# Editing a minibinder against Acetobacter lambici lysozyme

Target, lysozyme from Acetobacter lambici: MQCPTKNGGITVTLTSPESVTEGEAREAVAEEAQRVLTALKSSVRASLAPNQWAALTSFAYNVGLSACLGSTLVRLVNEQQLDKAADQFLLWDKSKGQIIQGLLNRRKAERALFLGNANV

Starting binder: MSKKELREKLKQILLESKRKPGNWAAADYLIEELKEYDPEEAEEIKKEFDEVKNEFFKILVKEVLKNA

Predicted complex (target, then binder):
């Protein structure tokens, strides 16, 4: 009975569910975040708290892993200058030479998370 | 591009961004064009993108905390 229905072979065709698209997106973000986190852990030579890894992962996800790893921010992390590293988030507020308020808002949230102040 | 085409393209970008975020520059461009036709709808769509950004931020944080 190769998946026929009790009507002797009629197969129920499923439509593409709209809500599955959102569920797939959540899974895709989690998968990509894990890949980014893994790559960061391979390259960043500091022992960081979970909130600090989350801030770095959010940053790398948004600006690109290569740009993140080559940044002064990560260099300062590797040098254990974490307060100075936290301030570096705020410098990444531009696209094509223009300050983008949405980027700055994201940088502020990432800095707050990095410092343990995620409630802001 | 017509209002209908702008809406459909923004819908497509929003859907793709919900699955694979990072396409915000294209959306910002089209939202600006939509403002010329319907500023109220453009603002509503911008809010939808902001909600997606916040949702992904929370998902990412949760995933990292789980694995850190």
């Amino acid at each position: 009975m190769q998946c026929p229905t009790k009507n002797g072979g009629i197969t129920v065709t499923l439509t593409s569910p709209e809500s599955v698209t959102e569920g797939e997106a959540r899974e895709a973000v989690a998968e990509e975040a894990q890949r980014v986190l893994t790559a960061l852990k391979s390259s960043v030579r500091a022992s960081l708290a979970p909130n600090q890894w989350a801030a770095l992962t959010s940053f790398a996800y948004n600006v690109g892993l290569s740009a993140c790893l080559g940044s002064t921010l990560v260099r300062l992390v590797n040098e254990q200058q974490l307060d100075k590293a936290a301030d570096q988030f705020l410098l990444w507020d531009k696209s094509k030479g223009q300050i983008i308020q949405g980027l700055l808002n994201r940088r502020k949230a990432e800095r707050a998370l990095f410092l343990g102040n995620a409630n802001v | 591009m017509s209002k209908k085409e702008l809406r459909e393209k923004l819908k497509q970008i929003l859907l793709e961004s919900k699955r694979k975020p990072g396409n915000w520059a294209a959306a910002d461009y089209l939202i600006e064009e939509l403002k010329e036709y319907d500023p109220e709808e453009a603002e509503e769509i911008k809010k939808e993108f902001d909600e997606v950004k916040n949702e992904f931020f929370k998902i990412l944080v949760k995933e990292v905390l789980k694995n850190a």

All structures and effects described here were predicted by computation, not measured.

## Design 1: F56M+L65N

When F56M+L65N was modeled, the complex was destabilized relative to the starting binder, which served as the baseline. In the binder's third helix, Phe56 had covered target Ala25 and Val29, and Leu65 had rested against target Pro50. The edited binder could not be placed reliably. Losing an aromatic ring and putting an amide beside a nonpolar proline may both have contributed.

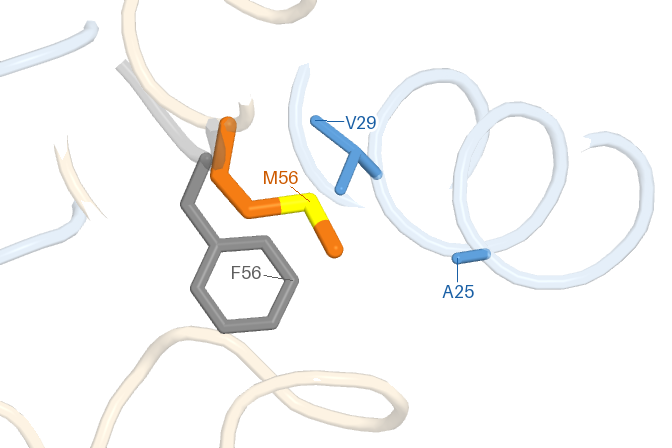
F56M near target Ala25 and Val29, with the old side chain in gray, the new one in orange and target residues in blue. These views use one predicted model apiece and draw its polar contacts as dashes; the description keeps to bonds found in a majority of the models.

## Design 2: L15M+I59L

The binder bearing L15M+I59L was predicted to engage the target less tightly than the baseline did. Binder Leu15, in the first helix, had no consistent target contact, whereas Ile59, in the third, lay against target Arg26 and Val29. No dependable binding mode emerged. Leucine matches isoleucine in size but branches farther from the backbone, which may have spoiled the fit.

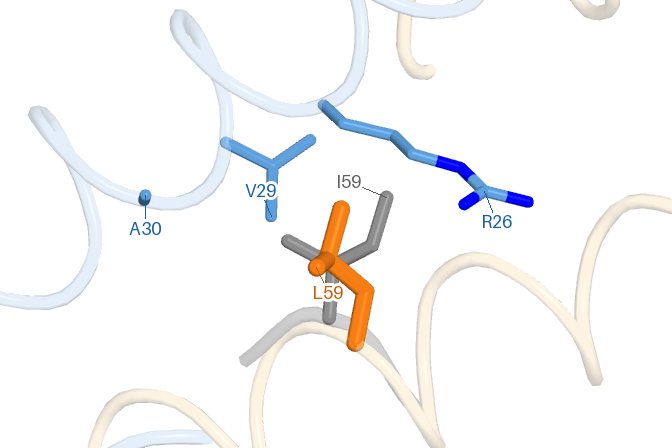
I59L beside target Arg26, Val29 and Ala30.

## Design 3: P21L+L60Y

Our model suggested that P21L+L60Y hindered recognition of the target. The binder's loop residue Pro21 had touched target Val29, while Leu60, in the third helix, sat among target Ala33, Thr57, Ser58 and Tyr61. The new binder's position was uncertain. Replacing proline may have loosened the loop, and tyrosine's hydroxyl may have been difficult to bury.

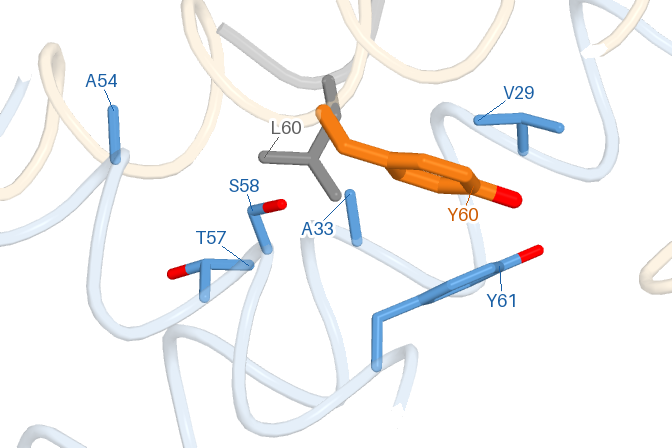
L60Y, superimposed on the baseline's pose, among target Ala33, Thr57, Ser58 and Tyr61.

## Design 4: F57N+I59L

Modeling F57N+I59L gave a less stable complex than the baseline. Binder Phe57, in the third helix, had leaned on target Ala109, and the small, polar asparagine offered little to cover that methyl group. The model again found no reliable arrangement. Because I59L had already appeared in an unfavorable pair, the loss could not be assigned to F57N alone.

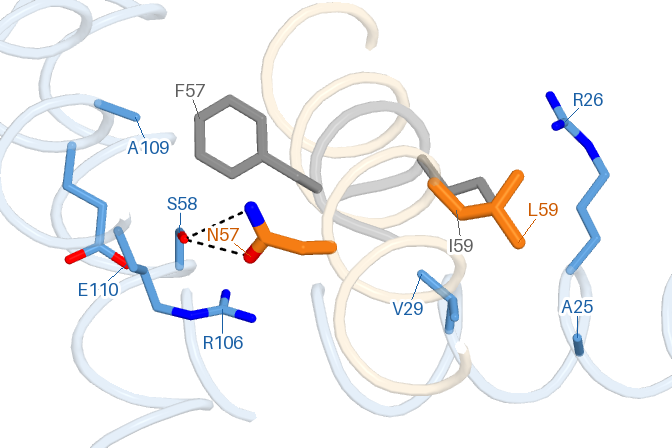
F57N and I59L near target Arg26, Val29 and Ala109.

## Design 5: A25T+F57W

The binder bearing A25T+F57W was predicted to engage the target far more tightly than the baseline did. Binder Trp57 kept phenylalanine's contact with target Ala109, reached Leu113 and Val120, and formed a hydrogen bond with Ser58. Its indole offered both a broader nonpolar face and an NH donor, a plausible source of the gain.

In the binder's second helix, Thr25 grazed target Ser95, Ile100 and Leu103, where alanine had made no lasting contact. Binder Tyr29 also met target Ile100 and hydrogen-bonded to the Ser95 backbone, while binder Lys62 reached target Val120. Both edits were carried forward as the new baseline.

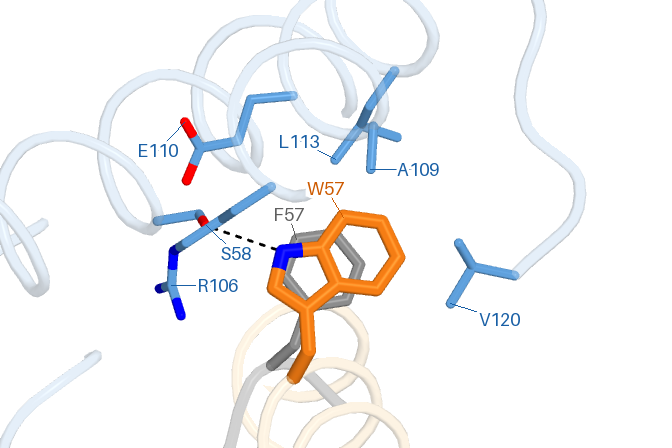
F57W among target Ser58, Ala109, Leu113 and Val120.

## Design 6: G22N+L60T

Our model suggested that G22N+L60T impaired recognition. Binder Leu60 had contacted target Thr57, Ser58 and Tyr61; the shorter threonine reached only Ala33 and Ser58, probably leaving the site underfilled. Binder Trp57 also lost target Leu113. In the binder's loop, Asn22 brushed target Tyr61, a marginal contact that glycine had lacked.

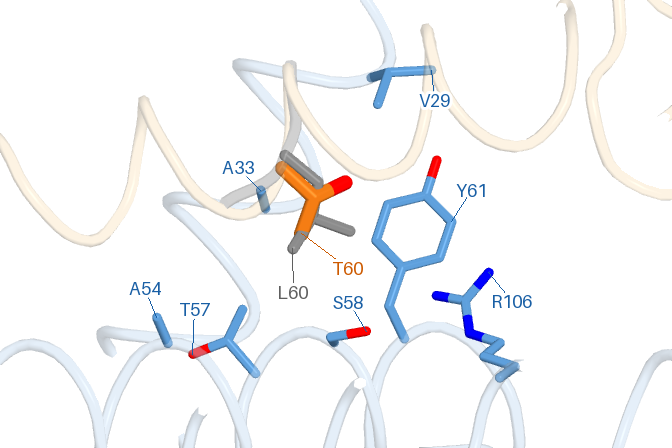
L60T among target Ala33, Thr57, Ser58 and Tyr61.

## Design 7: G22S+L65N

When G22S+L65N was modeled, the complex was strongly destabilized. Binder Leu65 had covered target Pro50, Asn51 and Ala54, but asparagine only skimmed them, suggesting that this patch preferred a hydrocarbon side chain. Neither glycine nor serine at binder position 22 held a target contact. Binder Tyr29 lost its hydrogen bond to target Ser95, and binder Lys62 left target Val120.

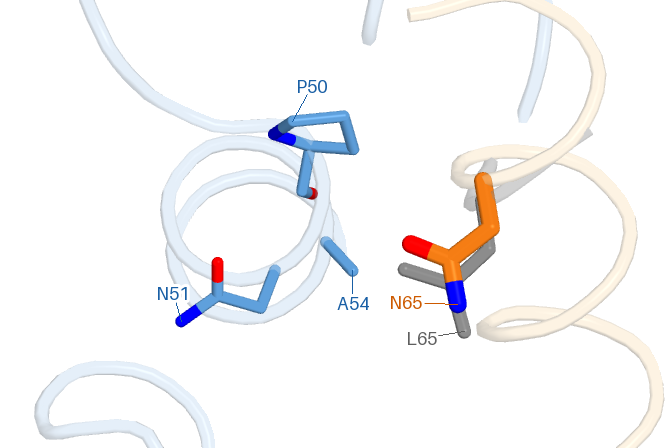
L65N beside target Pro50, Asn51 and Ala54.

## Design 8: G22Y+I59M

The binder bearing G22Y+I59M was predicted to hold the target much less tightly than the baseline did. Binder Met59 retained isoleucine's partners, target Arg26 and Val29, and binder Tyr22 just reached target Gln2. Elsewhere, binder Tyr29 lost its hydrogen bond to target Ser95, and binder Phe56 left target Ala25. Glycine may have allowed a loop shape that other residues strained, although the contacts did not establish this.

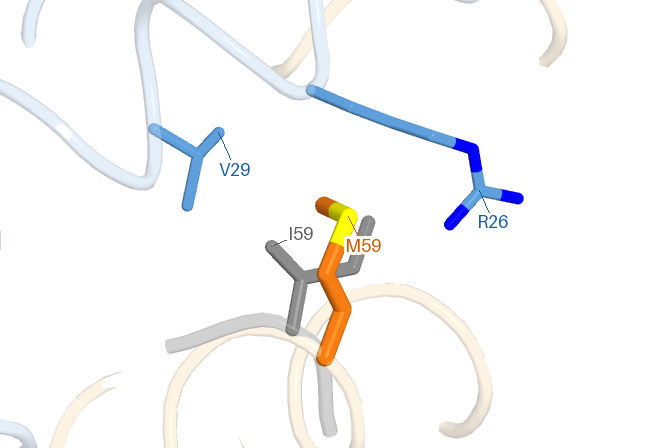
I59M against target Arg26 and Val29.

## Design 9: E63M+L65D

Our model suggested that E63M+L65D severely hindered recognition. In the binder's third helix, Glu63 had lain against target Ala30 and hydrogen-bonded to Gln34, a bond methionine was poorly equipped to replace. Aspartate at binder position 65 put a charge where leucine had covered target Pro50 and Ala54. Either could have been costly, and the binder could not be positioned with confidence.

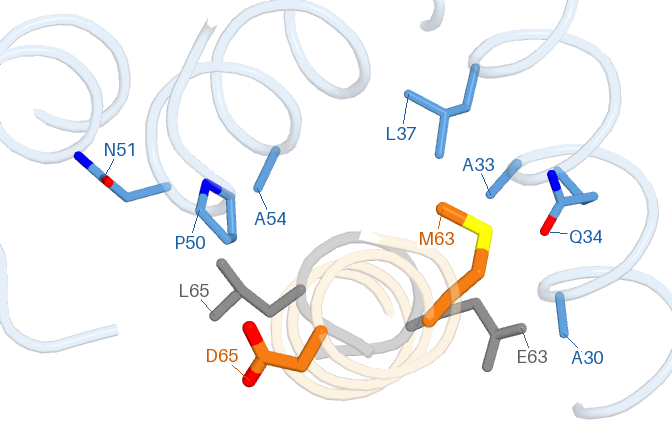
E63M and L65D near target Ala30, Gln34, Pro50 and Ala54.

## Design 10: I59M+V64K

With I59M+V64K, the modeled complex was greatly destabilized. Binder Val64, in the third helix, had nestled among target Leu37, Trp53, Ala54 and Thr57. No trustworthy pose remained. A long, charged lysine was probably ill suited to that largely nonpolar pocket, though the accompanying edit beside target Arg26 and Val29 may also have mattered.

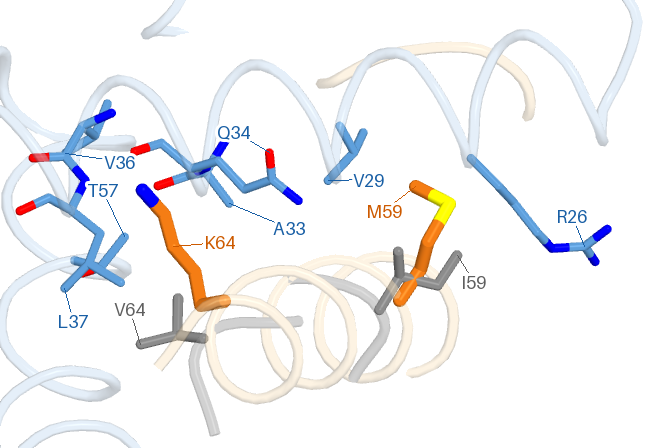
V64K and I59M, superimposed on the baseline's pose, near target Arg26, Val29, Leu37 and Thr57.

## Design 11: E32D+F56H

The binder bearing E32D+F56H was predicted to engage the target more tightly than the baseline did. In the binder's second helix, Asp32 formed a hydrogen bond to the backbone of target Gln101, where the longer glutamate had found no regular partner. Binder His56 kept a ring against target Val29 but gave up Ala25.

The binder also shifted. Its Pro21 gained target Ala28 and Tyr61, and its Thr25 hydrogen-bonded to target Asn62. Meanwhile, binder Asp28, Tyr29 and Leu65 lost their links to target Ile100, Ser95 and Ala54, respectively. The new hydrogen bonds may have outweighed these losses, and both edits entered the baseline.

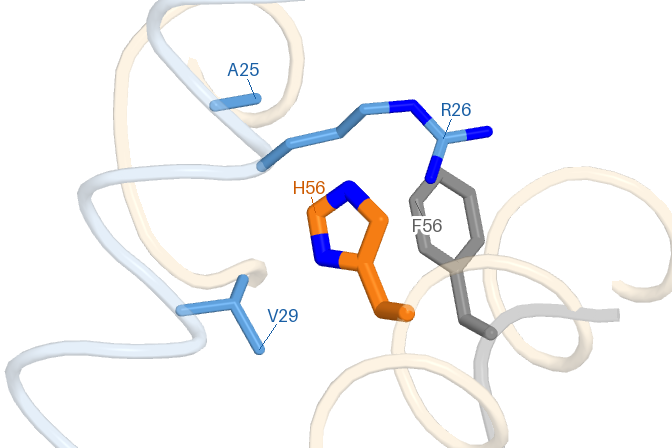
F56H near target Ala25, Arg26 and Val29.

## Design 12: P21F+E48L

Our model suggested that P21F+E48L greatly weakened recognition. Binder Pro21 had fitted against target Ala28, Val29 and Tyr61; phenylalanine exchanged Ala28 for Glu32. In the binder's third helix, Leu48 lost glutamate's contact with target Val12. The pose shifted, separating binder Thr25 from target Asn62 and Leu103, and binder Tyr29 from target Ile100. The bulkier loop residue may have displaced the second helix.

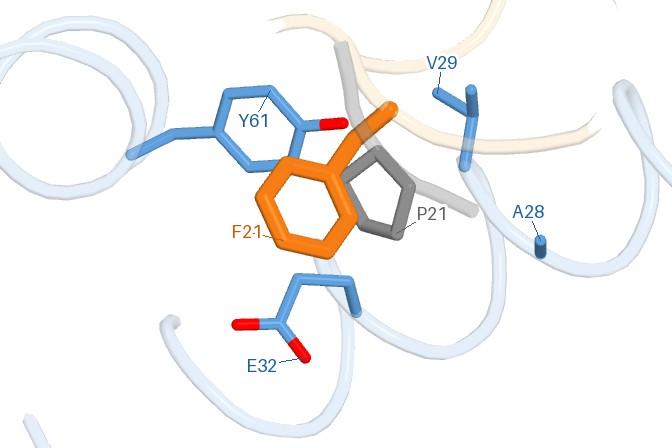
P21F among target Ala28, Val29, Glu32 and Tyr61.

## Design 13: E48L+V61Y

When E48L+V61Y was modeled, the complex was markedly destabilized. Binder Val61, in the third helix, had contacted target Leu113 and Val120, but tyrosine met Ala54 instead, perhaps being too large for the original space. Binder Trp57 still touched target Ser58 but lost that hydrogen bond and its contact with Ala109. Binder Leu48 only grazed target Thr11 and Leu14. Binder Leu65 left target Pro50, and a new hydrogen bond from the binder's Asn67 backbone to target Lys41 apparently did not compensate.

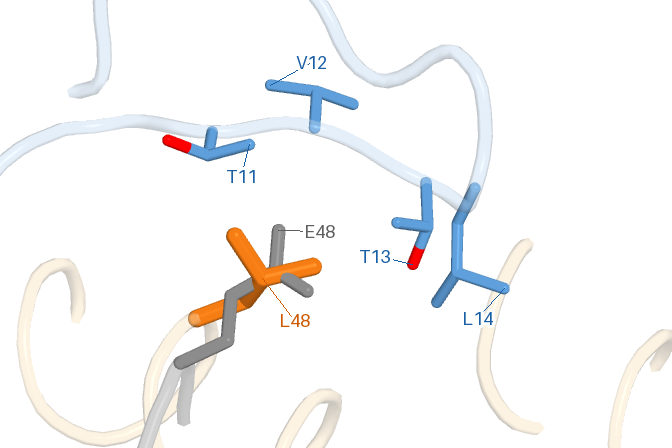
E48L near target Thr11, Val12, Thr13 and Leu14.

## Design 14: L60F+L65I

The binder bearing L60F+L65I was predicted to grip the target more tightly than the baseline did. Binder Phe60 kept leucine's contacts with target Ala33, Thr57, Ser58 and Tyr61 and added Val29. Binder Ile65 retained target Pro50 and recovered Ala54, while binder Pro21 lost target Tyr61. Both new side chains probably filled their sites better while remaining nonpolar, unlike the earlier replacements at these positions. The pair joined the baseline.

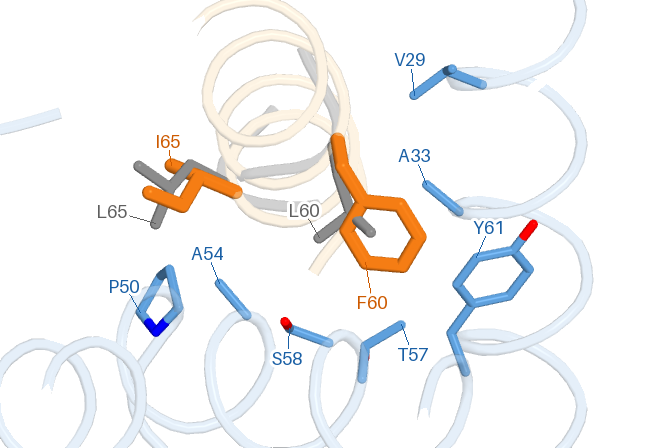
L60F and L65I against target Val29, Ala33, Pro50, Ala54 and Tyr61.

## Design 15: E16I+K20M

Our model suggested that E16I+K20M sharply reduced recognition. Binder Glu16, in the first helix, had no persistent partner, and the loop residue Lys20 only brushed target Ala25 and Ala28. In a shifted pose, binder Ile16 grazed target Pro17 and binder Met20 settled against target Thr15. The contacts did not explain so large a loss.

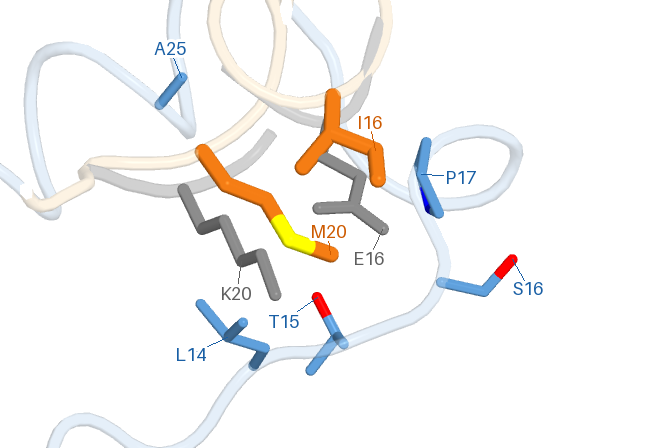
K20M and E16I near target Thr15, Pro17 and Ala25, with the old binder superimposed on the new pose.

## Design 16: R19L+E63R

Modeling R19L+E63R gave a much less stable complex. Binder Arg63 formed a salt bridge with target Glu27 and kept Ala30 and Ala33, but lost glutamate's hydrogen bond to Gln34, which binder Asn67 now engaged. Leu19, in the binder's first helix, remained as peripheral as arginine had been. Binder Ile59 gained target Ala30, while binder Trp57 lost target Val120. The contacts only partly explained the outcome, but a new salt bridge evidently did not guarantee improvement.

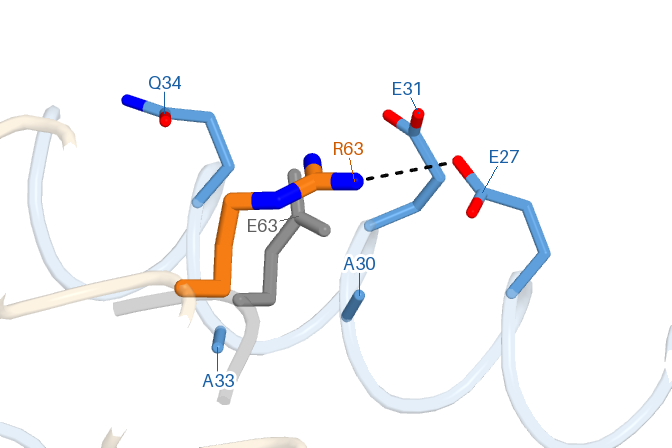
E63R near target Glu27, Ala30, Ala33 and Gln34.

## Design 17: K18N+P21Y

The binder bearing K18N+P21Y was predicted to engage the target far less tightly than the baseline did. Lys18, in the binder's first helix, had shared a backbone-to-backbone hydrogen bond with target Glu22; asparagine merely skimmed target Ala25. Binder Tyr21 hydrogen-bonded through its backbone to target Tyr61 but gave up Ala28 and Val29. The binder shifted, gaining target Glu110 and Asn51, while its His56, Trp57 and Glu63 lost links to target Val29, Val120 and Gln34, respectively. Proline's compact ring may have helped keep the binder seated.

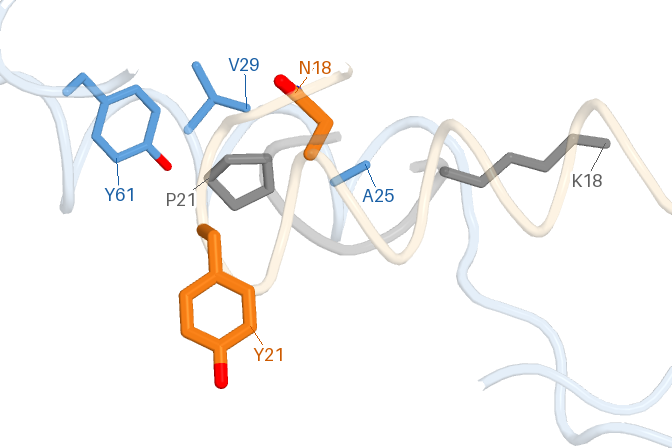
K18N and P21Y near target Ala25, Val29 and Tyr61, with the old binder superimposed on the new pose.

## Design 18: L14I+E48F

Our model suggested that L14I+E48F strongly hindered recognition. In the binder's first helix, Ile14 kept leucine's contact with target Val12. Binder Glu48 had lightly touched target Ile10 and Thr11, whereas phenylalanine met Met1 and Cys3. The binder's Pro21 backbone gained a hydrogen bond to target Tyr61, but binder Thr25, Asp28 and Tyr29 lost links to target Asn62, Gly102 and Ile100. Disturbance of the second helix plausibly accounted for the decline.

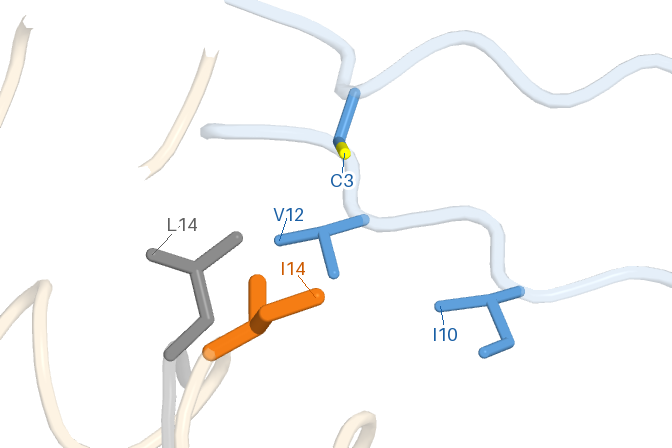
L14I near target Cys3, Ile10 and Val12.

## Design 19: R19H+E40K

When R19H+E40K was modeled, the complex was essentially unaffected. Binder His19 grazed target Glu24 and Ala25, as arginine had, and binder Lys40, in the third helix, lost only a faint contact with target Asn7. Both positions lay at the rim, which probably explained the tolerance. The baseline was retained.

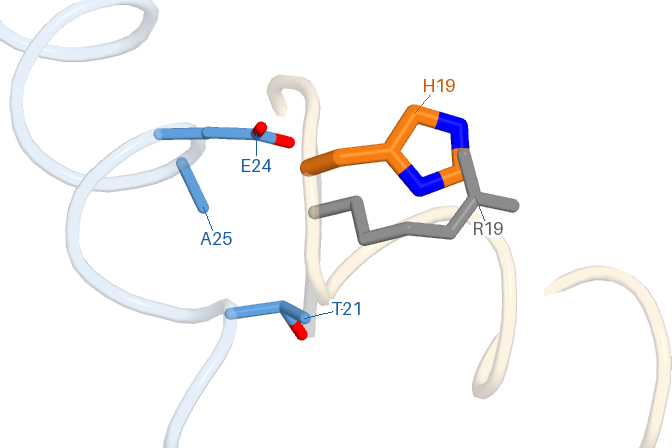
R19H near target Thr21, Glu24 and Ala25.

## What the target favors

The best binder was design 14, carrying A25T+E32D+F56H+F57W+L60F+L65I. It had a confidently modeled interface and was predicted to bind far better than the starting binder.

Final binder: MSKKELREKLKQILLESKRKPGNWTAADYLIDELKEYDPEEAEEIKKEFDEVKNEHWKIFVKEVIKNA

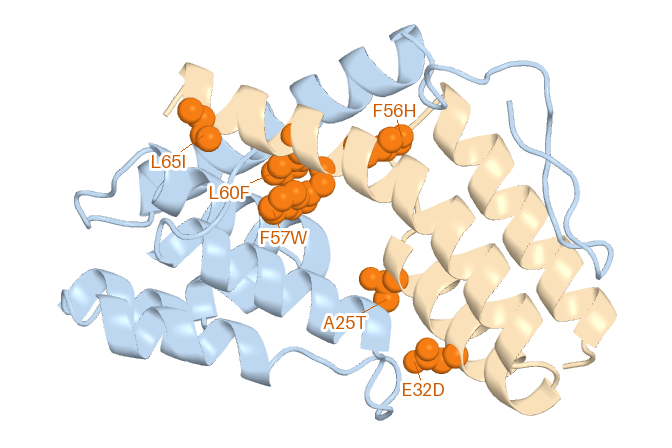
The final complex, with the target in pale blue, the binder in pale orange and side chains that differ from the start as orange spheres.

Edits were always paired, so individual preferences remained inferences. The predictions favored a largely nonpolar face on the binder's third helix: Trp57 spanning target Ala109, Leu113 and Val120 while hydrogen-bonding to Ser58, and Phe60 filling the space between target Val29 and Tyr61. Branched aliphatic residues suited the surrounding sites, with binder Ile59 at target Val29, Val61 at target Leu113, Val64 at target Leu37 and Trp53, and Ile65 at target Pro50 and Ala54. Binder His56 supplied a ring beside target Val29.

Polar contacts bordered this core: binder Glu55 with target Arg26, Glu63 with target Gln34, Thr25 with target Asn62, and Asp32 with the target's Gln101 backbone. The predictions also favored keeping the binder's Pro21 and Gly22. They disfavored designs with polar or charged residues at binder positions 60, 64 or 65, asparagine at 57, leucine or methionine at 59, tyrosine at 61, or hydrophobic replacements for the peripheral Glu16, Lys20 and Glu48.